The target was tryptophan synthase from Thermoproteaceae.

Target sequence: MLSKPGLGVYLVASWPSKDTYEKAIRGLEGIADFFELGLPSKNPKYDGPFIRKAHREAGEPLWLRPQAPTYIMTYWEEHRGNLDGLFTLAAEIRARGVLAPDLLIDFPEELELYLKYAREYALAPAFFVPGKFPHWLVKRLTSAEPDFIYLGLYAATGVELPVYVERNVKIIRQLAGDVYIVAGFAIDSPSKAARLIEAGADGVVVGTAFMRRLQNSVDSALSFLKSIKEALK

Starting nanobody, numbered sequentially along the chain: QVQLVESGGGLVQAGGSLRLSCAASGITFSTSVMGWYRQAPGKERELVAGIIIVIDDTYYADSVKGRFTISRDNAKNTVYLQMNSLKPEDTAVYYCAAADGILAELDYWGQGTQVTVSS

In silico complex, binder last:
């Protein structure tokens, strides 16, 4: 049961170092309403250049158990030979679920397999939907009662935000009603976050903008997130 | 070193057509988001059309729906904007823009190509 409006934070596990990562997670308690913890990946094909670099720089993950709801964000392709390993890890760190940005794009035929594993490990489904999708898929995703559907963001500086979110929220609301809708990653200011909530998202996730600040100062990164949280009212 | 190079602009009479091209290099085209923006004198830059390459998902501003079509050629790492039934209010500098990854920011911009529609 995620807060509305909710503030999520994406981090790559153990990036930029285990010490800084641990301080960030601890400092985010009470600020972040949920976490997306990225497993370091060899091919984070849908992430942008900064996050791709963070994946290359990350060492062995340090698995912390935050108090807020936590989701493992990882590429399905890398785990298809050992799904028990992935879902065992998620259960052991008390993650609420696994979020795979490539599942519906590259492996749509494995959606039922994902749902089987989530059910068997008592995890909640969570879905990344990058854009337009057919009505039958929306209905199927909704029927799985996910913790959220994460809508891909296409945003431009100096123009009305976030045309893909507004379109996709309309479709999801028409087909699914009250499913929790998360908008992500292109959020670099309090006003942009507020506009996504006004456009109909129930939560937002800050990734790159937080991580860039974290690279230089934990306190600066935490202060930035506090400013976003204040703007969400 | 990302480059977005627009071409195909020019002067055209109202009701005419133009096709803009944007050749991209230095990004992973297949997993990118590409868009066309325009800016008329004294106005803010506005999104005209966008495409999420990997899933072929397109967006159009209301002012151009039915008249403009965004498309791509993956082999040439190029997106196109076919502009039909042009109006004087379509007069602007048209910019190609890209996000290198569907989870990335729209960070890359071309130098722009002028489109002028005479009445």
């Amino acid at each position: 049961m995620l807060s509305k409006p909710g503030l999520g934070v994406y981090l790559v596990a153990s990036w930029p170092s285990k010490d800084t990562y641990e301080k960030a997670i601890r400092g985010l308690e009470g600020i972040a309403d949920f976490f997306e913890l990225g497993l370091p990946s060899k091919n984070p094909k849908y992430d942008g250049p900064f996050i791709r670099k963070a994946h290359r720089e990350a060492g062995e993950p340090l698995w912390l158990r935050p108090q807020a709801p936590t989701y493992i964000m990882t590429y399905w392709e890398e785990h298809r030979g050992n799904l028990d390993g992935l879902f065992t890890l998620a259960a052991e760190i008390r993650a609420r679920g696994v979020l795979a940005p490539d599942l519906l794009i590259d492996f749509p035929e494995e959606l039922e397999l994902y749902l089987k594993y989530a059910r068997e490990y008592a995890l909640a489904p969570a879905f990344f939907v990058p854009g337009k999708f057919p009505h039958w898929l929306v209905k199927r995703l909704t029927s799985a009662e996910p913790d959220f559907i994460y809508l891909g963001l296409y945003a431009a500086t100096g123009v009305e935000l976030p045309v893909y979110v507004e379109r996709n929220v309309k479709i999801i609301r028409q087909l699914a009603g009250d499913v929790y809708i998360v908008a992500g990653f292109a959020i670099d200011s309090p006003s942009k976050a507020a506009r996504l909530i006004e456009a109909g998202a129930d939560g937002v996730v800050v990734g790159t903008a937080f991580m860039r600040r974290l690279q230089n100062s934990v306190d600066s990164a935490l202060s930035f997130l506090k400013s976003i949280k204040e703007a969400l009212k | 070193q990302v480059q977005l190079v627009e071409s195909g602009g020019g002067l055209v009479q109202a009701g005419g057509s133009l096709r803009l091209s944007c050749a991209a290099s230095g990004i992973t085209f297949s997993t990118s988001v590409m868009g066309w923006y325009r800016q008329a004198p004294g106005k803010e830059r506005e999104l005209v059309a966008g495409i999420i390459i990997v899933i072929d998902d397109t967006y159009y501003a209301d002012s151009v729906k039915g008249r403009f079509t965004i498309s791509r050629d993956n082999a040439k790492n190029t997106v196109y904007l076919q502009m039909n039934s042009l109006k004087p209010e379509d007069t602007a500098v048209y910019y190609c823009a890209a996000a290198d990854g569907i989870l990335a920011e729209l960070d890359y911009w071309g130098q722009g190509t002028q489109v002028t529609v005479s009445s």

All structures were predicted, and the binding outcomes were computed from them, not measured.

In predicted binding, the p.Leu103Met variant fell far short of the parent sequence, at this point the starting nanobody. Leu103, in CDR3, had made a backbone-to-backbone hydrogen bond with target Tyr46 and nestled among target Tyr46, Asp47, Pro101, Phe128 and Phe185. The variant could not be placed reliably on the target, so its contacts were unknown. Methionine is also hydrophobic, but its longer, unbranched chain may have fitted this largely aromatic pocket less snugly.

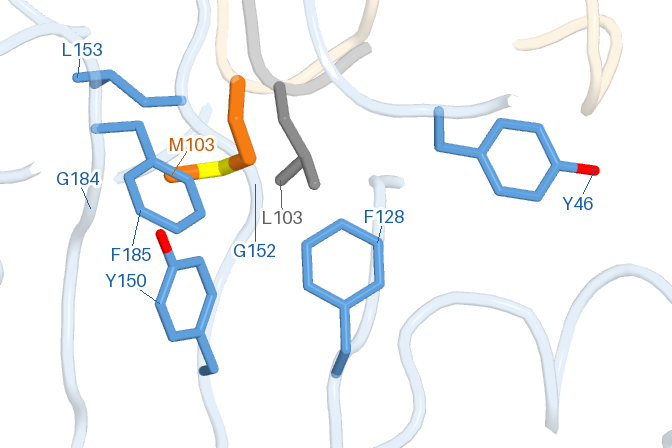
Close-up of p.Leu103Met overlaid on the parent pose near target Tyr46, Phe128 and Phe185, with the old side chain gray, the new one orange and target residues blue. Each close-up shows one of several predicted models, with close polar atoms joined by dashes; a bond that most other predictions lack is treated as absent in the text.

For p.Asp100Tyr, the computed result was a large loss of binding relative to the parent sequence. Asp100 of CDR3 had rested against target Pro49 and held target Arg52 through a salt bridge and a backbone hydrogen bond. No dependable complex emerged with tyrosine. A bulky, neutral ring cannot form that salt bridge, which probably contributed to the loss.

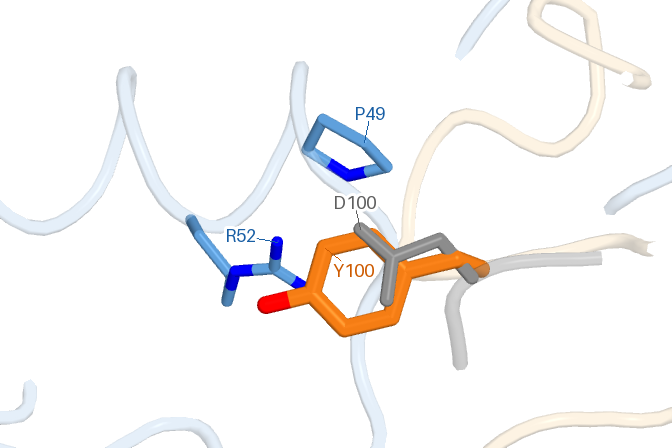
The p.Asp100Tyr substitution overlaid on the parent pose, with target Pro49 and Arg52.

The p.Leu106Trp substitution made predicted binding much weaker. In the parent, this CDR3 leucine lay against target Tyr154 and Ala156. The much larger indole may have lacked room there, although the variant's placement was too uncertain to show a clash.

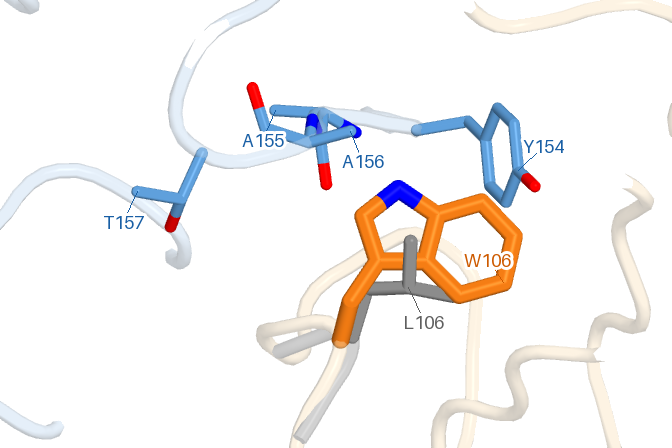
The p.Leu106Trp substitution overlaid on the parent pose, with target Tyr154 through Thr157.

The p.Tyr59Arg variant far outperformed the parent sequence in modelled binding. Tyr59, in CDR2, had leaned on target Val163 and Tyr164. Arginine kept the contact with target Tyr164, reached target Tyr154, and formed hydrogen bonds with both Tyr154 and Asn168 of the target. Its long chain and polar tip apparently suited this mix of rings and polar groups, despite the nearby positive charge of target Lys132. Meanwhile, target Arg167 switched its salt bridge from binder Asp57 to framework Asp62 and came near the like charge of binder Lys65, so the gain may not have been wholly local. This variant became the parent sequence.

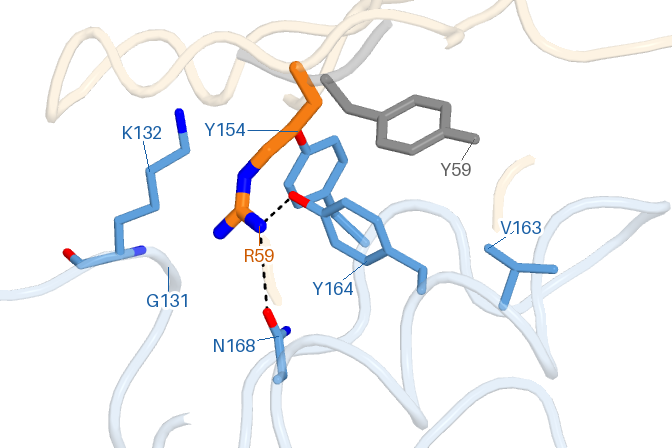
The p.Tyr59Arg substitution with target Lys132, Tyr154, Val163, Tyr164 and Asn168.

With p.Gly101Glu, the prediction for binding was a heavy loss against the new parent. Gly101 of CDR3 had only grazed target Tyr46 and Asp47, and the variant gave no trustworthy binding arrangement. Glycine may have allowed a loop shape that glutamate disfavored, or the added acid may have been repelled by target Asp47.

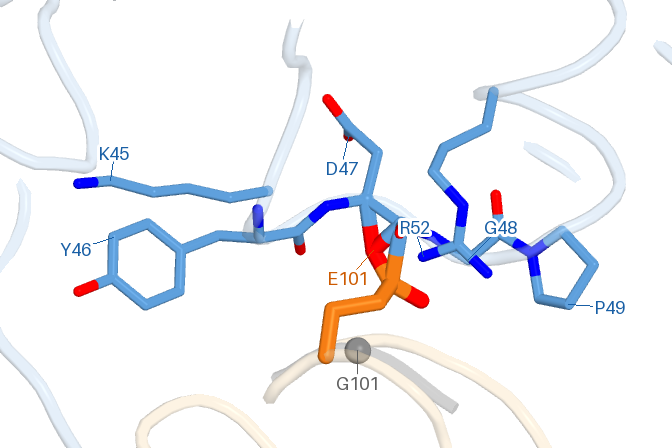
The p.Gly101Glu substitution with target Lys45 through Pro49 and Arg52.

Introducing p.Asp57Leu made computed binding much weaker. Asp57, in CDR2, had touched target Lys132 and hydrogen-bonded to its backbone, whereas leucine simply rested on target Gly131. Binder Ile52 also moved from target Tyr154 to Leu153, and binder Arg59 came close to the like charge of target Arg167. A hydrocarbon side chain cannot accept a hydrogen bond, so the loss of a polar anchor was a likely cause.

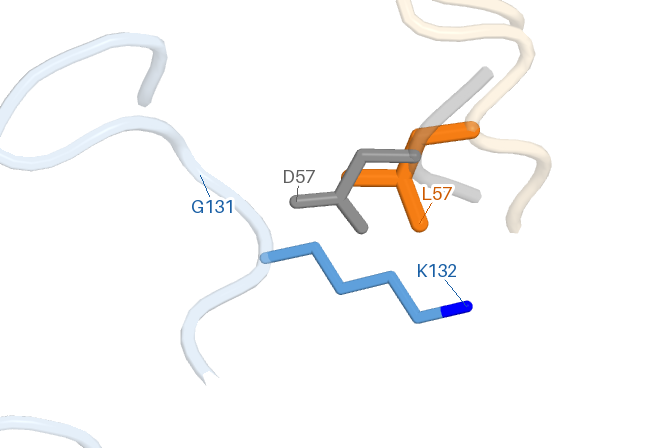
The p.Asp57Leu substitution with target Gly131 and Lys132.

The p.Thr31Arg variant underperformed the parent sequence in predicted binding. Thr31, in CDR1, had contacted target Tyr46 and hydrogen-bonded to the backbone of target Lys45. Arginine retained the ring contact but lost the hydrogen bond and lay against target Arg52, bringing positive charges together. These costs seemingly outweighed a new contact between framework Leu47 and target Tyr164.

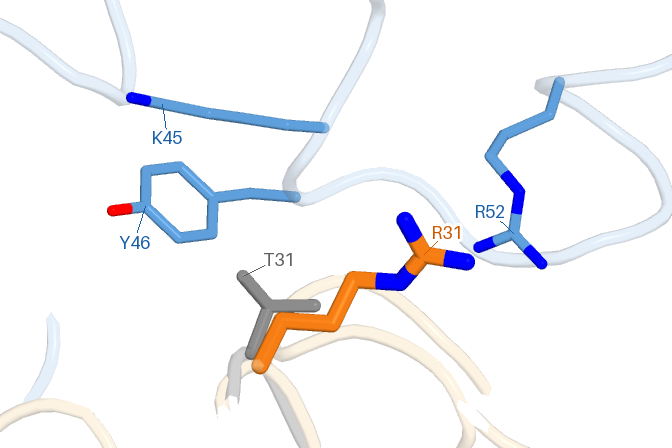
The p.Thr31Arg substitution with target Lys45, Tyr46 and Arg52.

For p.Ile55Leu, modelled binding showed a gain over the parent sequence. Both isomers at this CDR2 position sat against target Ile105 and Pro130, so the local contacts did not explain the difference. Framework Leu47 gained a contact with target Tyr164, but that had also appeared with p.Thr31Arg and was no guarantee of improvement. Moving the branch point away from the backbone may have eased the fit. The substitution was carried forward with p.Tyr59Arg in the parent sequence.

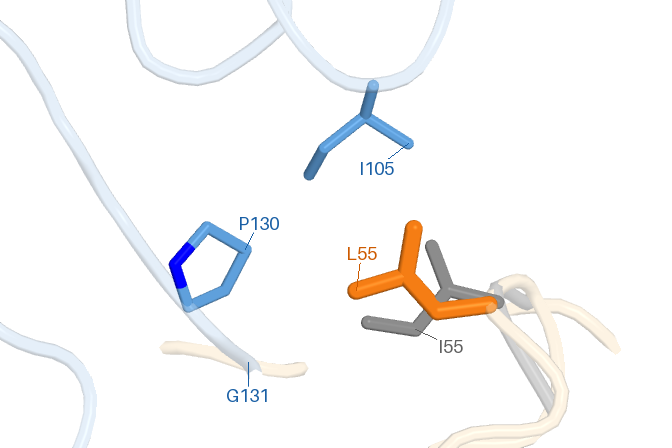
The p.Ile55Leu substitution with target Ile105, Pro130 and Gly131.

The p.Leu103His substitution made expected binding far weaker than that of the updated parent. Binder Leu103 had still occupied the pocket lined by target Tyr46, Pro101, Phe128 and Phe185, and with histidine the nanobody found no convincing position. A flat, polar imidazole was probably a poor replacement for an aliphatic group in these nonpolar surroundings.

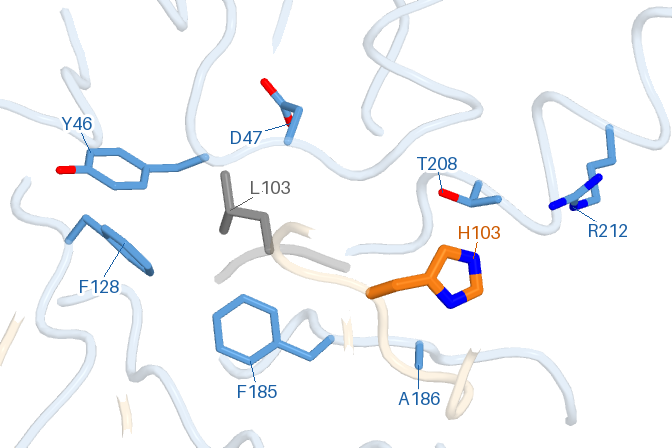
The p.Leu103His substitution overlaid on the parent pose, with target Tyr46, Asp47, Phe128 and Phe185.

The p.Leu103Phe variant trailed the parent sequence by a wide margin in computed binding. Its complex was too uncertain to show what became of leucine's contacts with target Tyr46, Phe128 and Phe185. Phenylalanine is strongly hydrophobic, so the result suggested that the pocket also selected for size and shape, and that its aromatic lining did not readily admit another ring.

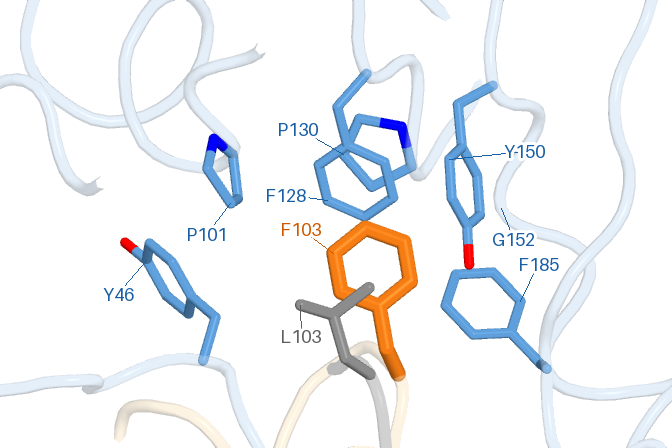
The p.Leu103Phe substitution overlaid on the parent pose, with target Tyr46, Pro101, Phe128 and Phe185.

When binding was predicted for p.Arg59Asn, the result was a large loss relative to the parent sequence. In this parent's model, binder Arg59 lay against target Tyr154 and near target Lys132, without the hydrogen bonds seen earlier. Asparagine touched target Tyr164 instead, and binder Glu105 came close to the like charge of target Asp188. The short amide may have lacked the reach to engage target Tyr154, and removing a positive charge beside target Lys132 did not compensate.

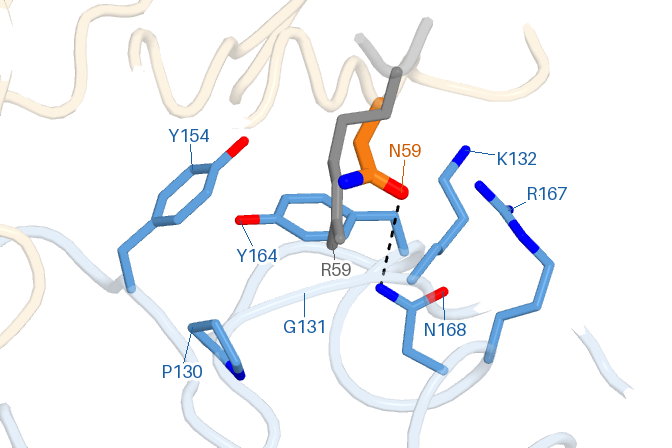
The p.Arg59Asn substitution with target Lys132, Tyr154, Tyr164 and Asn168.

The p.Asp100Glu substitution weakened modelled binding. Glutamate preserved the salt bridge with target Arg52 and lay against that residue, but lost aspartate's backbone hydrogen bond to it and the contact with target Pro49. Taken with the tyrosine variant, this suggested that CDR3 needed aspartate's short length here as well as its charge.

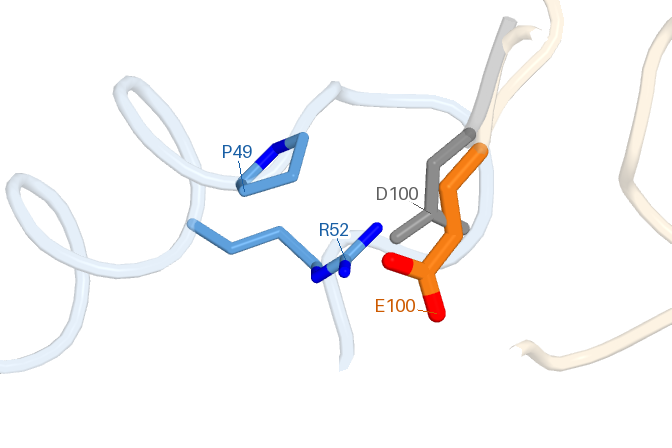
The p.Asp100Glu substitution with target Pro49 and Arg52.

The p.Leu103Ile variant greatly underperformed the parent sequence in predicted binding. Isoleucine kept the backbone hydrogen bond with target Tyr46, added one with target Gly48, and still met target Tyr46, Pro101, Phe128 and Phe185. However, it no longer touched target Asp47, and neighboring binder Ile102 lost its contact with target Phe128. Elsewhere, binder Leu47 reached target Pro162 and binder Asp107 hydrogen-bonded to target Thr157. Branching next to the backbone may have disturbed the loop's seating, but these mixed changes did not readily account for so large a drop.

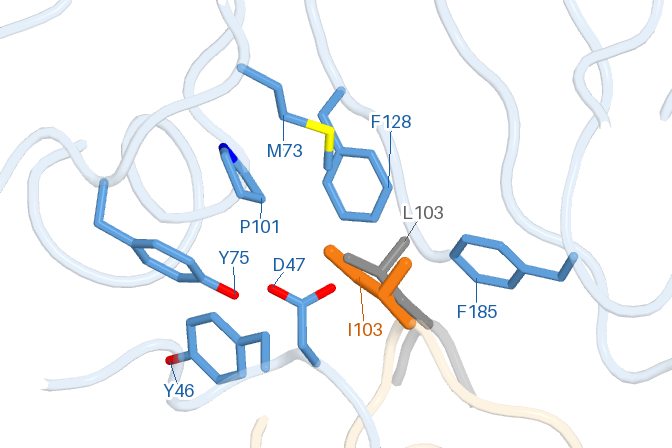
The p.Leu103Ile substitution with target Tyr46, Asp47, Pro101, Phe128 and Phe185.

For p.Asp57Tyr, computed binding showed a steep loss against the parent sequence. In this parent, binder Asp57 touched target Gly131 and Lys132, forming both a salt bridge with the lysine and a hydrogen bond to its backbone. Tyrosine merely lay against the lysine, and the nanobody shifted on the target. Binder Val54 gained a contact with target Tyr46, but binder Leu47 left target Tyr164, and binder Thr58 lost its backbone hydrogen bond to target Lys132. Binder Arg59 also moved away from that lysine. As with leucine, the result pointed to a need for a small polar anchor at position 57.

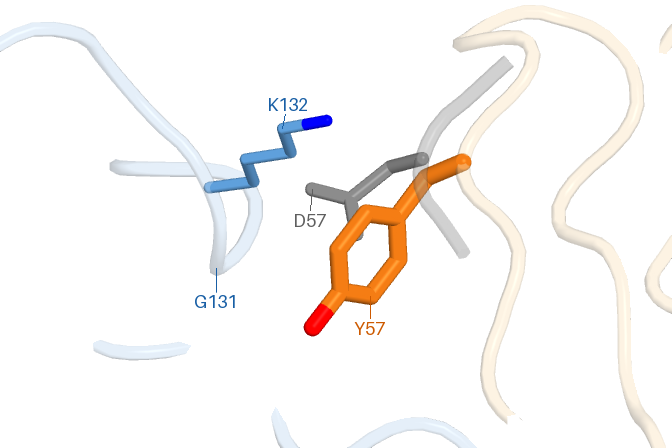
The p.Asp57Tyr substitution with target Gly131 and Lys132.

The p.Arg59Gln substitution made predicted binding much weaker. Where arginine had rested on target Tyr154 near target Lys132, glutamine yielded no reliable model of the complex. Lengthening the amide relative to asparagine therefore brought no rescue, suggesting that arginine's full reach, its guanidinium group or both mattered.

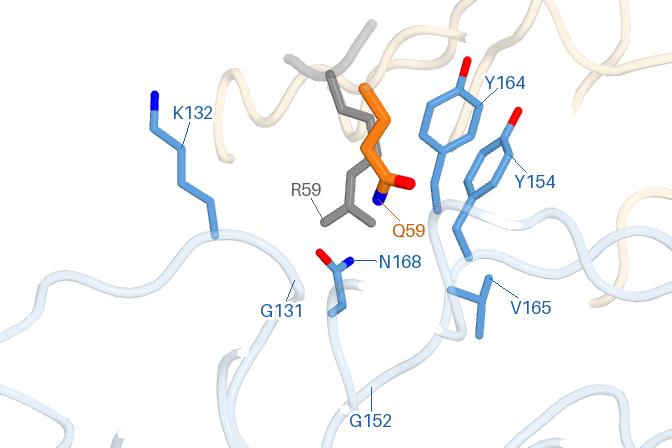
The p.Arg59Gln substitution with target Lys132, Tyr154, Tyr164 and Asn168.

The best design overall was p.Ile55Leu+p.Tyr59Arg. Its predicted binding was far better than that of the starting nanobody, although confidence in its modelled interface was only moderate.

Final sequence: QVQLVESGGGLVQAGGSLRLSCAASGITFSTSVMGWYRQAPGKERELVAGIIIVLDDTRYADSVKGRFTISRDNAKNTVYLQMNSLKPEDTAVYYCAAADGILAELDYWGQGTQVTVSS

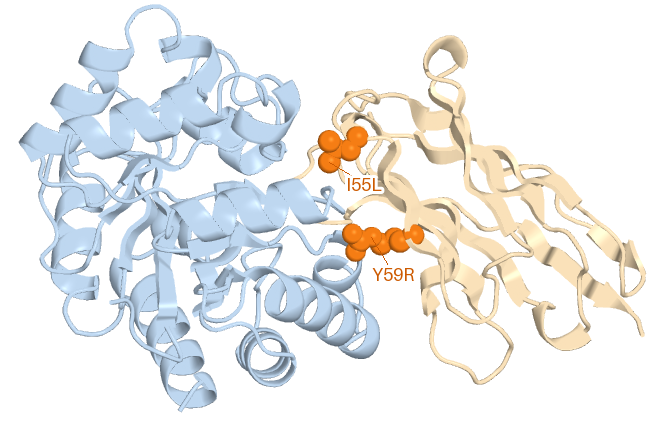
The whole final complex, with the target pale blue, the binder pale orange and the side chains from p.Ile55Leu+p.Tyr59Arg as orange spheres.

The predictions favored a binder that kept its CDR3 intact. Binder Ile102 and Leu103 hydrogen-bonded to the backbone of target Tyr46, and the pocket formed with target Pro101, Phe128 and Phe185 strongly preferred leucine to methionine, histidine, phenylalanine or isoleucine. Around that anchor, the models favored a short acid at binder position 100 facing target Arg52, glycine over glutamate at 101, and leucine over tryptophan at 106.

In CDR2, where both gains arose, the predictions favored leucine at 55 against target Ile105 and Pro130, aspartate at 57 to hold target Lys132, and arginine at 59 to reach target Tyr154. They argued against replacing the interface aspartates with bulky neutral residues, shortening binder Arg59 to an amide, or placing arginine at binder position 31 beside target Arg52. Even conservative substitutions at binder positions 100 and 103 were best avoided, since matching charge or hydrophobicity alone did not preserve predicted binding.